Designing a minibinder for a PucR family regulator

The target, a PucR family transcriptional regulator from Thermomonosporaceae (possibly just one domain of it): MQPELDQFLADRIDEITAEVTGEIAARVPVYAHLRATEILNVVRDALAVYAGACEASAVLPVFRALGAGEACAGQDVRHLESALRTGARVLVRRTASAAARLYPPTAEYITVMETAFIAEGELVGAAVDGHRRAMRPAVASRLSSLLSGN

The starting binder, 69 residues long: SLFEFLAKQIEILKKEDGDAAKALAELLKEAEKEGDPDEKLRIVKVITRVLYYYTGPEDVKAALDYVES

Backbone model:
Amino acid sequence: MQPELDQFLADRIDEITAEVTGEIAARVPVYAHLRATEILNVVRDALAVYAGACEASAVLPVFRALGAGEACAGQDVRHLESALRTGARVLVRRTASAAARLYPPTAEYITVMETAFIAEGELVGAAVDGHRRAMRPAVASRLSSLLSGN
Amino acid sequence: SLFEFLAKQIEILKKEDGDAAKALAELLKEAEKEGDPDEKLRIVKVITRVLYYYTGPEDVKAALDYVES
């Protein structure tokens, strides 16, 4: 766990979320109307995992639910993945910048950055997996039945 | 060479983030001195991937694909 890194990023959560929002809106046209308030908690969870303050396993269900929700809203998984990869580039860049200020360029810096790279893959993968699972005919039919049948 | 390419990308990064560029430049020196090929590759992968997240151009992507292959 990297408590100094976690706190550094948490202190800047509004700024980082705004940057993620702006980059996604600029690069992924279907998300042009994305608002920072809609993703603040997701960004906070991701950064906590990147900093090692939170286990990725604790956050994977949140990302799976995000992907499933986008599938149910009719969003193409390719647009979702593009948005997630765009956001992740901002988050990893912010983590690298913070780590460069907080740690000597040694084995600790390498470990921190490797943690962030692994976390990116796991969180994006969970959201894509959640989307794909929700698109399966059996799962989609089961979900629709539960929502309409009370 | 790969080291010369990475050194040039780190110099470009200085304009955007001097602290990150300094950290990557020191890591590049560590990779040059590292005698264990696996540890050297580990360091180079981190440098290349961080650069990719900052610049993202096709040249850095090609280097990243090469080192991670």

The site spans the target's Arg89 to Glu120, two helical stretches joined by a loop around Pro105. It mixes greasy residues (Tyr109, Ile110, Met113, Phe117) with charged ones (Arg93, Arg101, Glu114). The binder meets it mainly with its second and third helices, so residues numbered up to 69 below are the binder's, and higher ones are the target's.

Nothing here has been made or tested: structures and binding effects alike are predictions. Each variant is built on the running best and compared with it.

Problem: The binder's Asp17 hydrogen-bonds to the target's Ser97, while Asp19 and Arg42 form salt bridges with Arg101 and Glu114. Do D17N, D19N and R42Q make a better predicted binder?

Solution: No, a far worse one. The variant cannot be placed reliably on the target. Neutral amides cannot form salt bridges, so lost charge pairing is a likely cause.

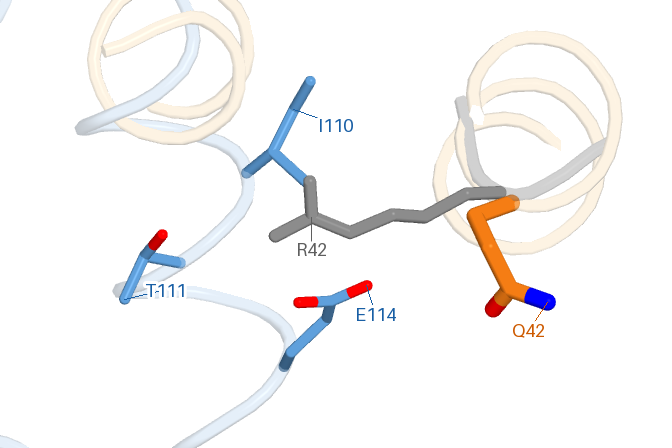
R42Q laid onto the earlier pose near Ile110, Thr111 and Glu114, with the old side chain gray, the new one orange and target residues blue. Here and below, any dashes link polar atoms that lie close in one sampled model; the description keeps to bonds found in a majority of the models.

Problem: In helix 3, Ile43 rests against the target's Ile110, and Val46 against Met113 and Glu114. What is the predicted outcome of I43Y with V46N?

Solution: A reduction. Tyr43 only grazes the target, and Asn46 hydrogen-bonds to Glu114 but leaves Met113. The new bond probably cannot repay the lost nonpolar contact.

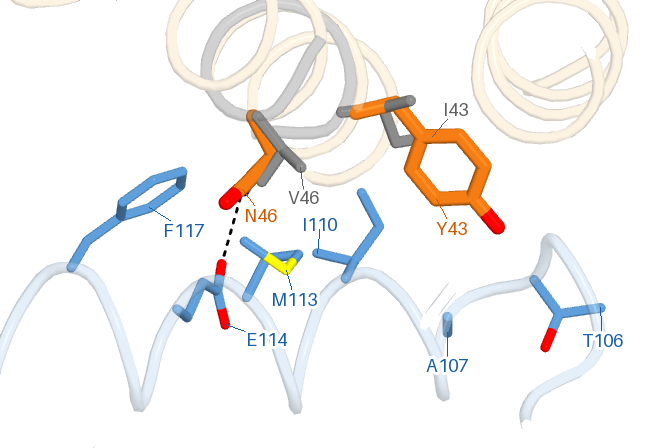
V46N and I43Y near Ile110, Met113 and Glu114.

Problem: Leu27 in helix 2 meets the target's Pro105, Tyr109 and Ile110; Val46 meets Met113, and Arg49 meets Phe117. Will L27Y, V46R and R49K let the modelled binder engage more strongly?

Solution: No, far less strongly, and its position becomes uncertain. A long, charged arginine may fit poorly in the valine's greasy spot.

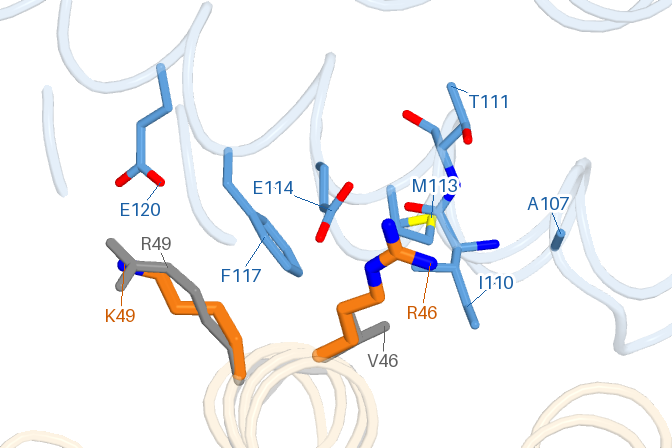
V46R and R49K laid onto the earlier pose near Met113, Glu114 and Phe117.

Problem: Glu16 brushes the target's Arg93, Asp17 in the adjoining loop bonds to Ser97, and Leu24 skims Tyr109. Judge the E16M, D17G, L24I variant: does predicted binding drop?

Solution: Yes, it drops. Met16 and Gly17 make no lasting contact, and Ile24 still skims Tyr109. Tyr54 now bonds to Ser97, but apparently cannot substitute for the loop's hold.

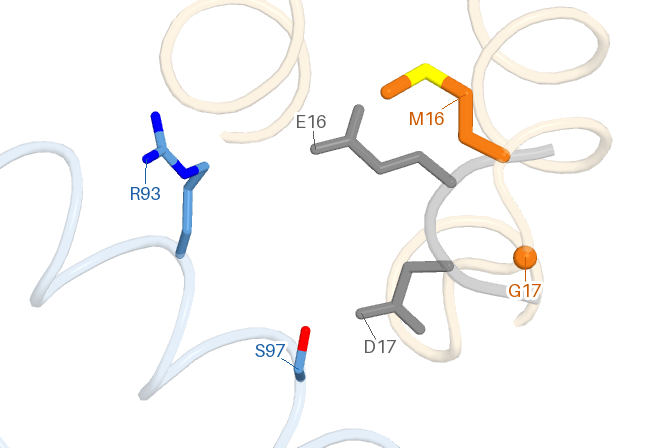
D17G and E16M near Arg93 and Ser97.

Problem: Asp17 bonds to the target's Ser97, and Arg42 pairs with Glu114 beside Ile110. Do D17Y and R42K improve the predicted binder?

Solution: No, they worsen it. Tyr17 merely brushes Arg93, and Lys42 keeps its neighbors but loses the salt bridge. Either loss could be responsible.

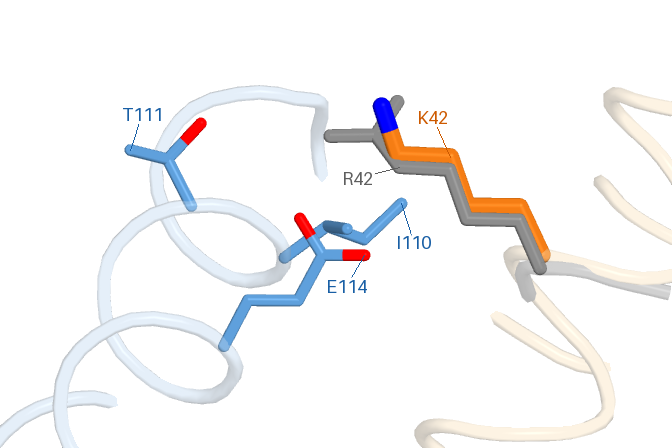
R42K near Ile110, Thr111 and Glu114.

Problem: Along helix 3, Arg42 and Val46 meet the target's Glu114, and Val50 lies against Met113 and Phe117. What is the computed outcome of R42Y, V46F and V50Y?

Solution: A large reduction, with no dependable binding arrangement. The rings probably crowd a close-fitting face, and Glu114 loses its charged partner too.

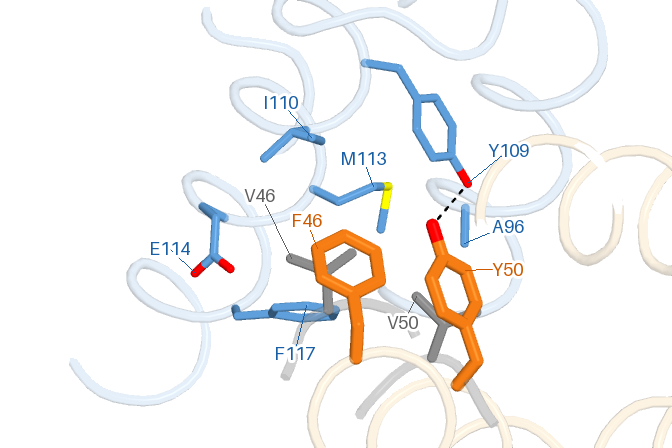
V50Y and V46F near Tyr109, Met113 and Phe117.

Problem: Val50 contacts the target's Met113 and Phe117, while Glu68 in helix 4 is off the interface. Will V50I and E68D strengthen predicted engagement?

Solution: No, it is about as strong. Ile50 also reaches Tyr109, so one extra carbon seems to fit, without clear benefit.

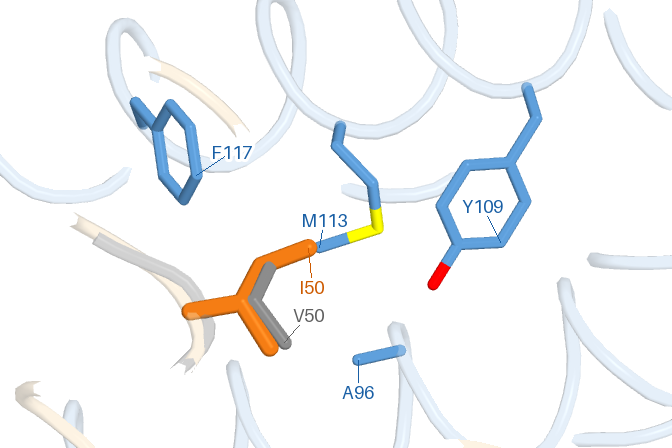
V50I near Tyr109, Met113 and Phe117.

Problem: Arg42 pairs with the target's Glu114, and Arg49 leans on Phe117. Tyr53 nestles among Arg89, Val92 and Phe117 and hydrogen-bonds to Glu120. Judge R42M, R49Q and Y53D: does modelled binding drop?

Solution: Yes, steeply, and no trustworthy complex emerges. Aspartate lacks the ring's broad surface and may repel Glu120, though the salt bridge is sacrificed as well.

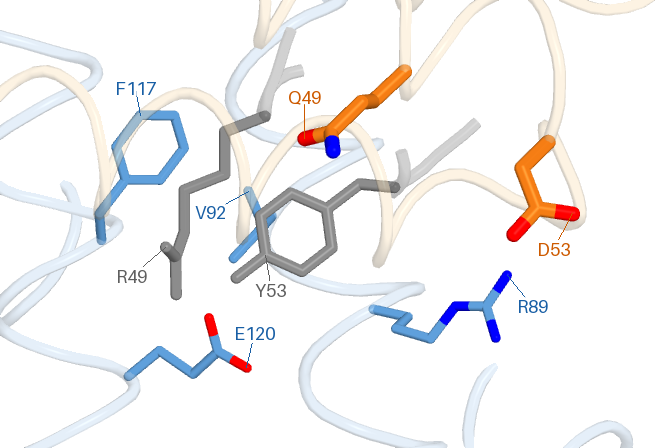
Y53D and R49Q laid onto the earlier pose near Arg89, Val92, Phe117 and Glu120.

Problem: Asp17 holds the target's Ser97, Leu27 sits by Pro105, Tyr109 and Ile110, and Arg42 pairs with Glu114. Do D17G, L27Y and R42K make a better predicted binder?

Solution: No, a much worse one. Tyr27 adds hydrogen bonds to the backbone of Pro104 and Thr106, and Lys42 keeps the salt bridge. Gly17 releases Ser97 and Lys42 leaves Ile110, but the contacts hardly explain so large a fall.

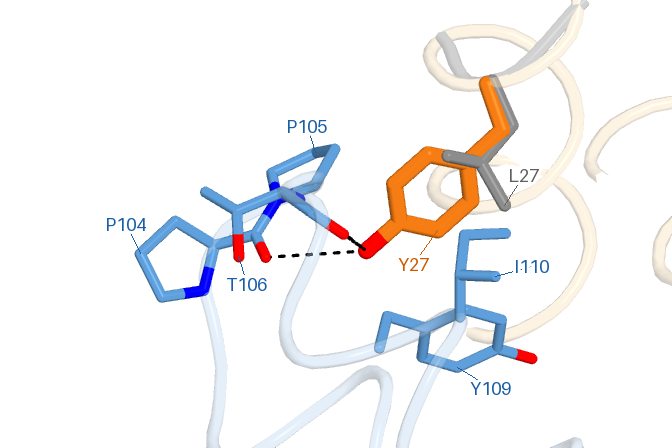
L27Y near Pro104, Pro105, Thr106, Tyr109 and Ile110.

Problem: Gly18, at the start of helix 2, and Val44 make no lasting target contact; Val50 touches Met113 and Phe117. What is the predicted outcome of G18P, V44I and V50I?

Solution: An improvement, and this becomes the running best. Ile50 adds Ala96 and Tyr109 to its contacts. Since V50I brought no gain earlier, Pro18 or Ile44 may contribute, perhaps by steadying the fold.

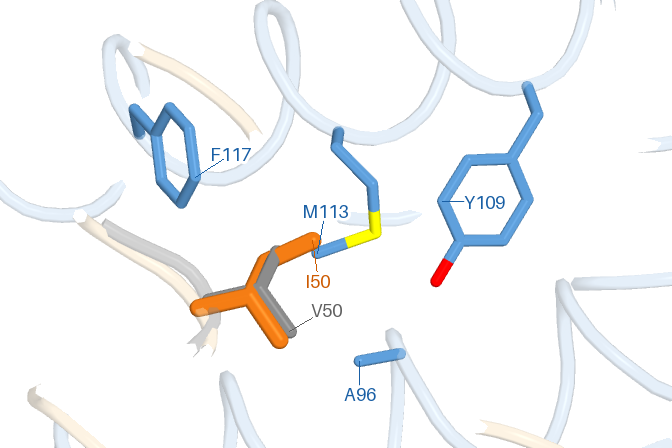
V50I near Ala96, Tyr109, Met113 and Phe117.

Problem: Ala23 in helix 2 touches the target's Ala100 and Tyr109, while Pro57 sits in a loop off the interface. Will A23M and P57E let the modelled binder engage more strongly?

Solution: Yes, more strongly, and both carry forward. Flexible, nonpolar Met23 extends to Pro104 and Pro105, plausibly filling space along the target's loop. Glu57 makes no contact, but an indirect effect is possible.

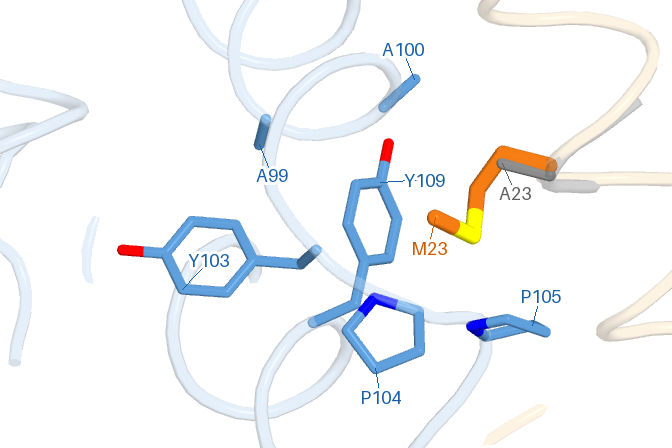
A23M near Ala100, Pro104, Pro105 and Tyr109.

Problem: Arg42 now bonds to the target's Thr111 as well as Glu114, Val46 touches Ile110, Met113, Glu114 and Phe117, and Arg49 lies on Phe117. Judge R42K, V46I and R49L: does predicted binding drop?

Solution: Yes, it drops. Leu49 keeps Phe117, but Lys42 loses Ile110 and Thr111, and Ile46 loses Met113 and Phe117. Even similar side chains seem to disturb this fit.

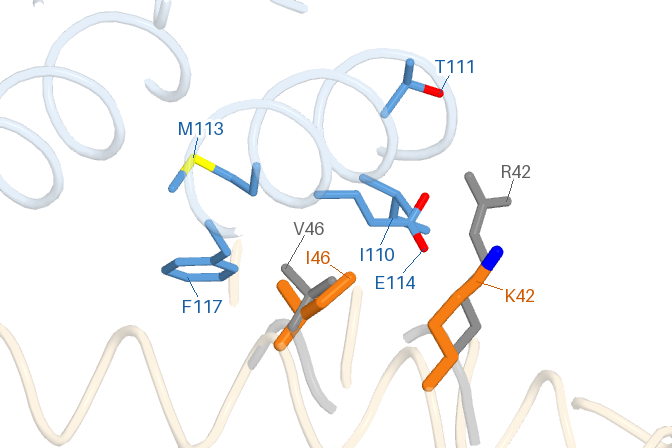
V46I and R42K near Ile110, Thr111, Met113, Glu114 and Phe117.

Problem: Leu27 contacts the target's Pro105, Tyr109 and Ile110, Tyr52 grazes Arg89, and Tyr54 lies along Arg93, bonding to its backbone. Do L27W, Y52D and Y54E make a better modelled binder?

Solution: No, a far worse one, although Asp52 forms a salt bridge with Arg89 and Glu54 bonds to Ser97. Trp27 leaves Pro105 and Tyr109, while Arg42 and Ile43 lose Ile110, suggesting that the bulky ring disrupts the packing.

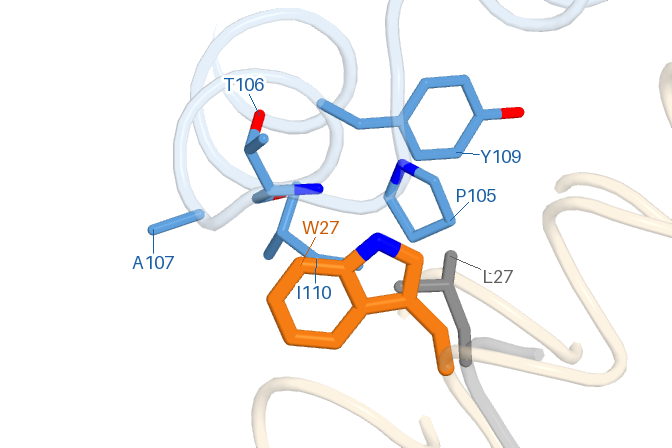
L27W near Pro105, Thr106, Tyr109 and Ile110.

Problem: Met23 spans the target's Ala100, Pro104, Pro105 and Tyr109, Lys33 is off the interface, and Ile43 touches Ile110. What is the computed outcome of M23A, K33S and I43K?

Solution: No meaningful shift, so the running best stands. Ala23 keeps only Ala100, and Lys43 just brushes Ile110. The contacts do not explain this tolerance, which tempers the case for Met23.

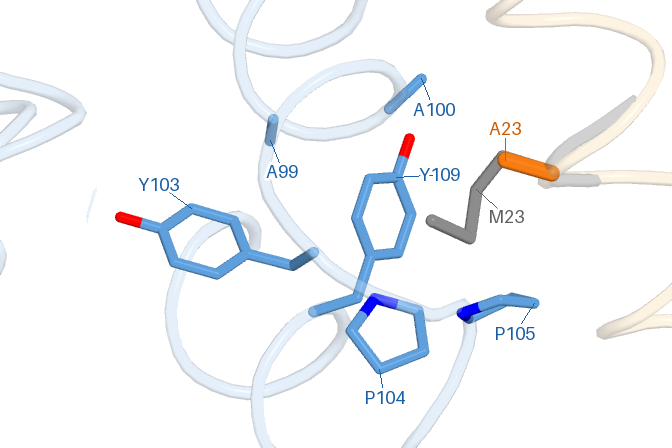
M23A near Ala100, Pro104, Pro105 and Tyr109.

Problem: Asp17 still bonds to the target's Ser97, and Arg42 to Thr111 and Glu114. Will D17Y and R42K strengthen predicted engagement on this newer background?

Solution: No, they weaken it greatly. Lys42 keeps the salt bridge this time, but the hydrogen bonds from these positions to Ser97 and Thr111 vanish. A positive charge at 42 is apparently not enough to sustain the fit.

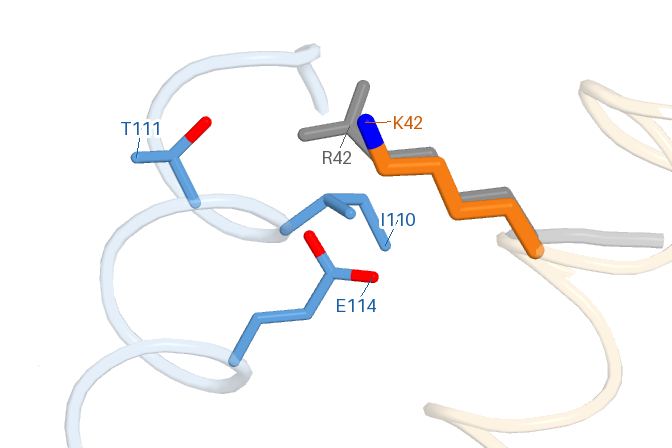
R42K near Ile110, Thr111 and Glu114.

Problem: Glu30 skims the target's Pro105, Val46 sits amid Ile110, Met113, Glu114 and Phe117, and Tyr54 bonds to the Arg93 backbone. Judge E30G, V46A and Y54F: does predicted binding drop?

Solution: No, it holds steady, and the running best is unchanged. Gly30 loses contact, Ala46 keeps only Ile110, and Phe54 rests on Arg93 and Ala96. Position 46 seems to tolerate shrinking better than growing, and the hydroxyl at 54 looks dispensable.

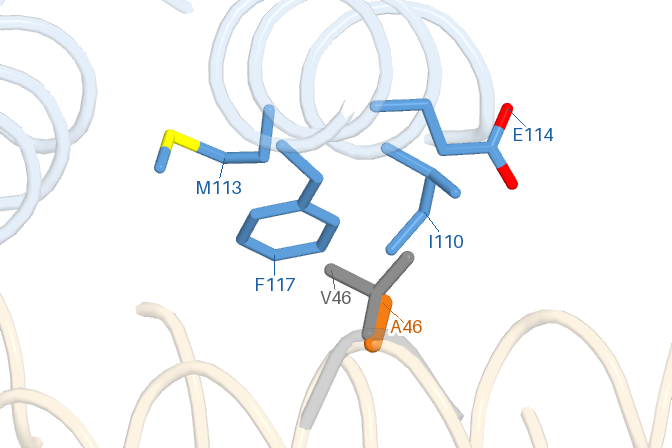
V46A near Ile110, Met113, Glu114 and Phe117.

Problem: Glu26 touches the target's Pro105, Arg49 touches Phe117, and Tyr52 grazes Arg89. Do E26K, R49Y and Y52L make a better predicted binder?

Solution: No, a worse one. Lys26 and Tyr49 keep the same partners, while Leu52 leaves Arg89 and Ile50 loses Ala96. These small differences offer no clear explanation.

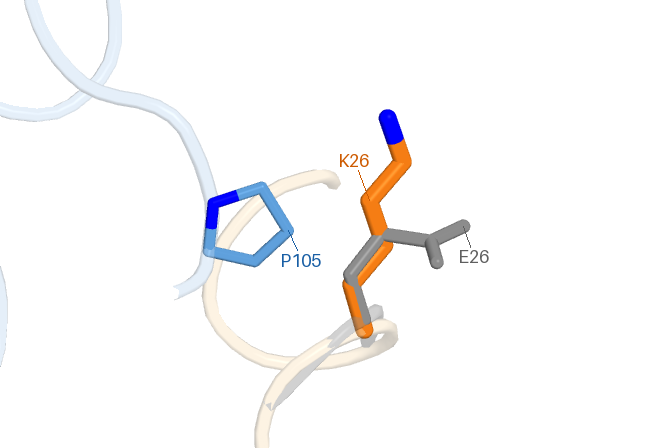
E26K beside Pro105.

Problem: Lys15 in helix 1 and Thr55 just after helix 3 make no lasting contact, and Tyr52 grazes the target's Arg89. What is the predicted outcome of K15E, Y52N and T55S?

Solution: An improvement, and all three are kept. Asn52 makes a backbone hydrogen bond with Arg89, which Ser55 lightly touches. Smaller side chains may let the helix end settle closer, though Asp52 made such a bond in a losing variant, and Glu15 could act indirectly.

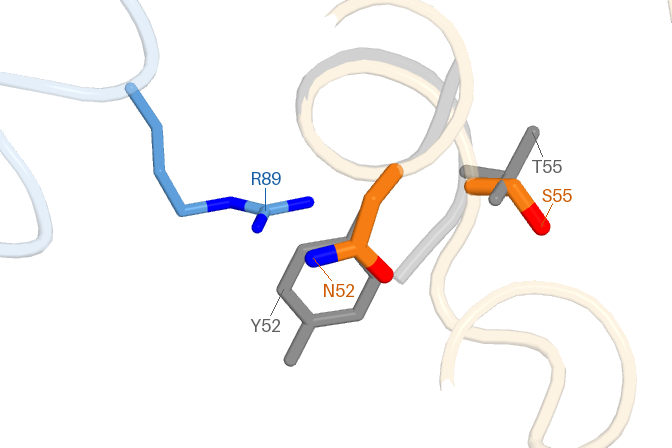
Y52N and T55S near Arg89.

This variant is the overall best, carrying K15E, G18P, A23M, V44I, V50I, Y52N, T55S and P57E. It is predicted to bind far better than the start, with a confidently modelled interface.

Final binder: SLFEFLAKQIEILKEEDPDAAKMLAELLKEAEKEGDPDEKLRIIKVITRILNYYSGEEDVKAALDYVES

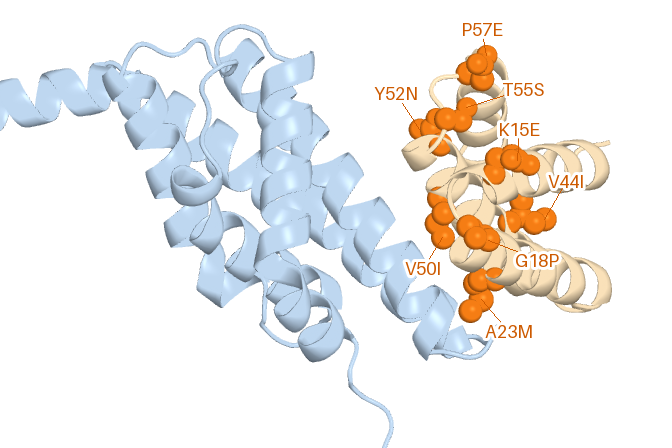
The final complex, with the target pale blue, the binder pale orange and side chains that differ from the start as orange spheres.

What does this target want? Replacements always came in groups, so single-position lessons are inferences. The predictions favor a close nonpolar fit over the target's Tyr109, Ile110, Met113 and Phe117: leucine at binder position 27, a small residue such as valine at 46, and isoleucine or valine at 50. Methionine at 23 reaches the target's loop but appears optional.

Around that patch, they favor Asp17 for the target's Ser97, Arg42 for Thr111 and Glu114, Arg49 over Phe117, and Tyr53 between Arg89 and Glu120. An aromatic ring suits position 54 beside Arg93, and asparagine suits 52 beside Arg89. Every variant replacing Asp17, Leu27, Arg42 or Arg49 has weaker predicted binding. The predictions argue against bulky rings at 27, 46 and 50, against charge at 46, and against giving up close packing for an extra hydrogen bond or salt bridge.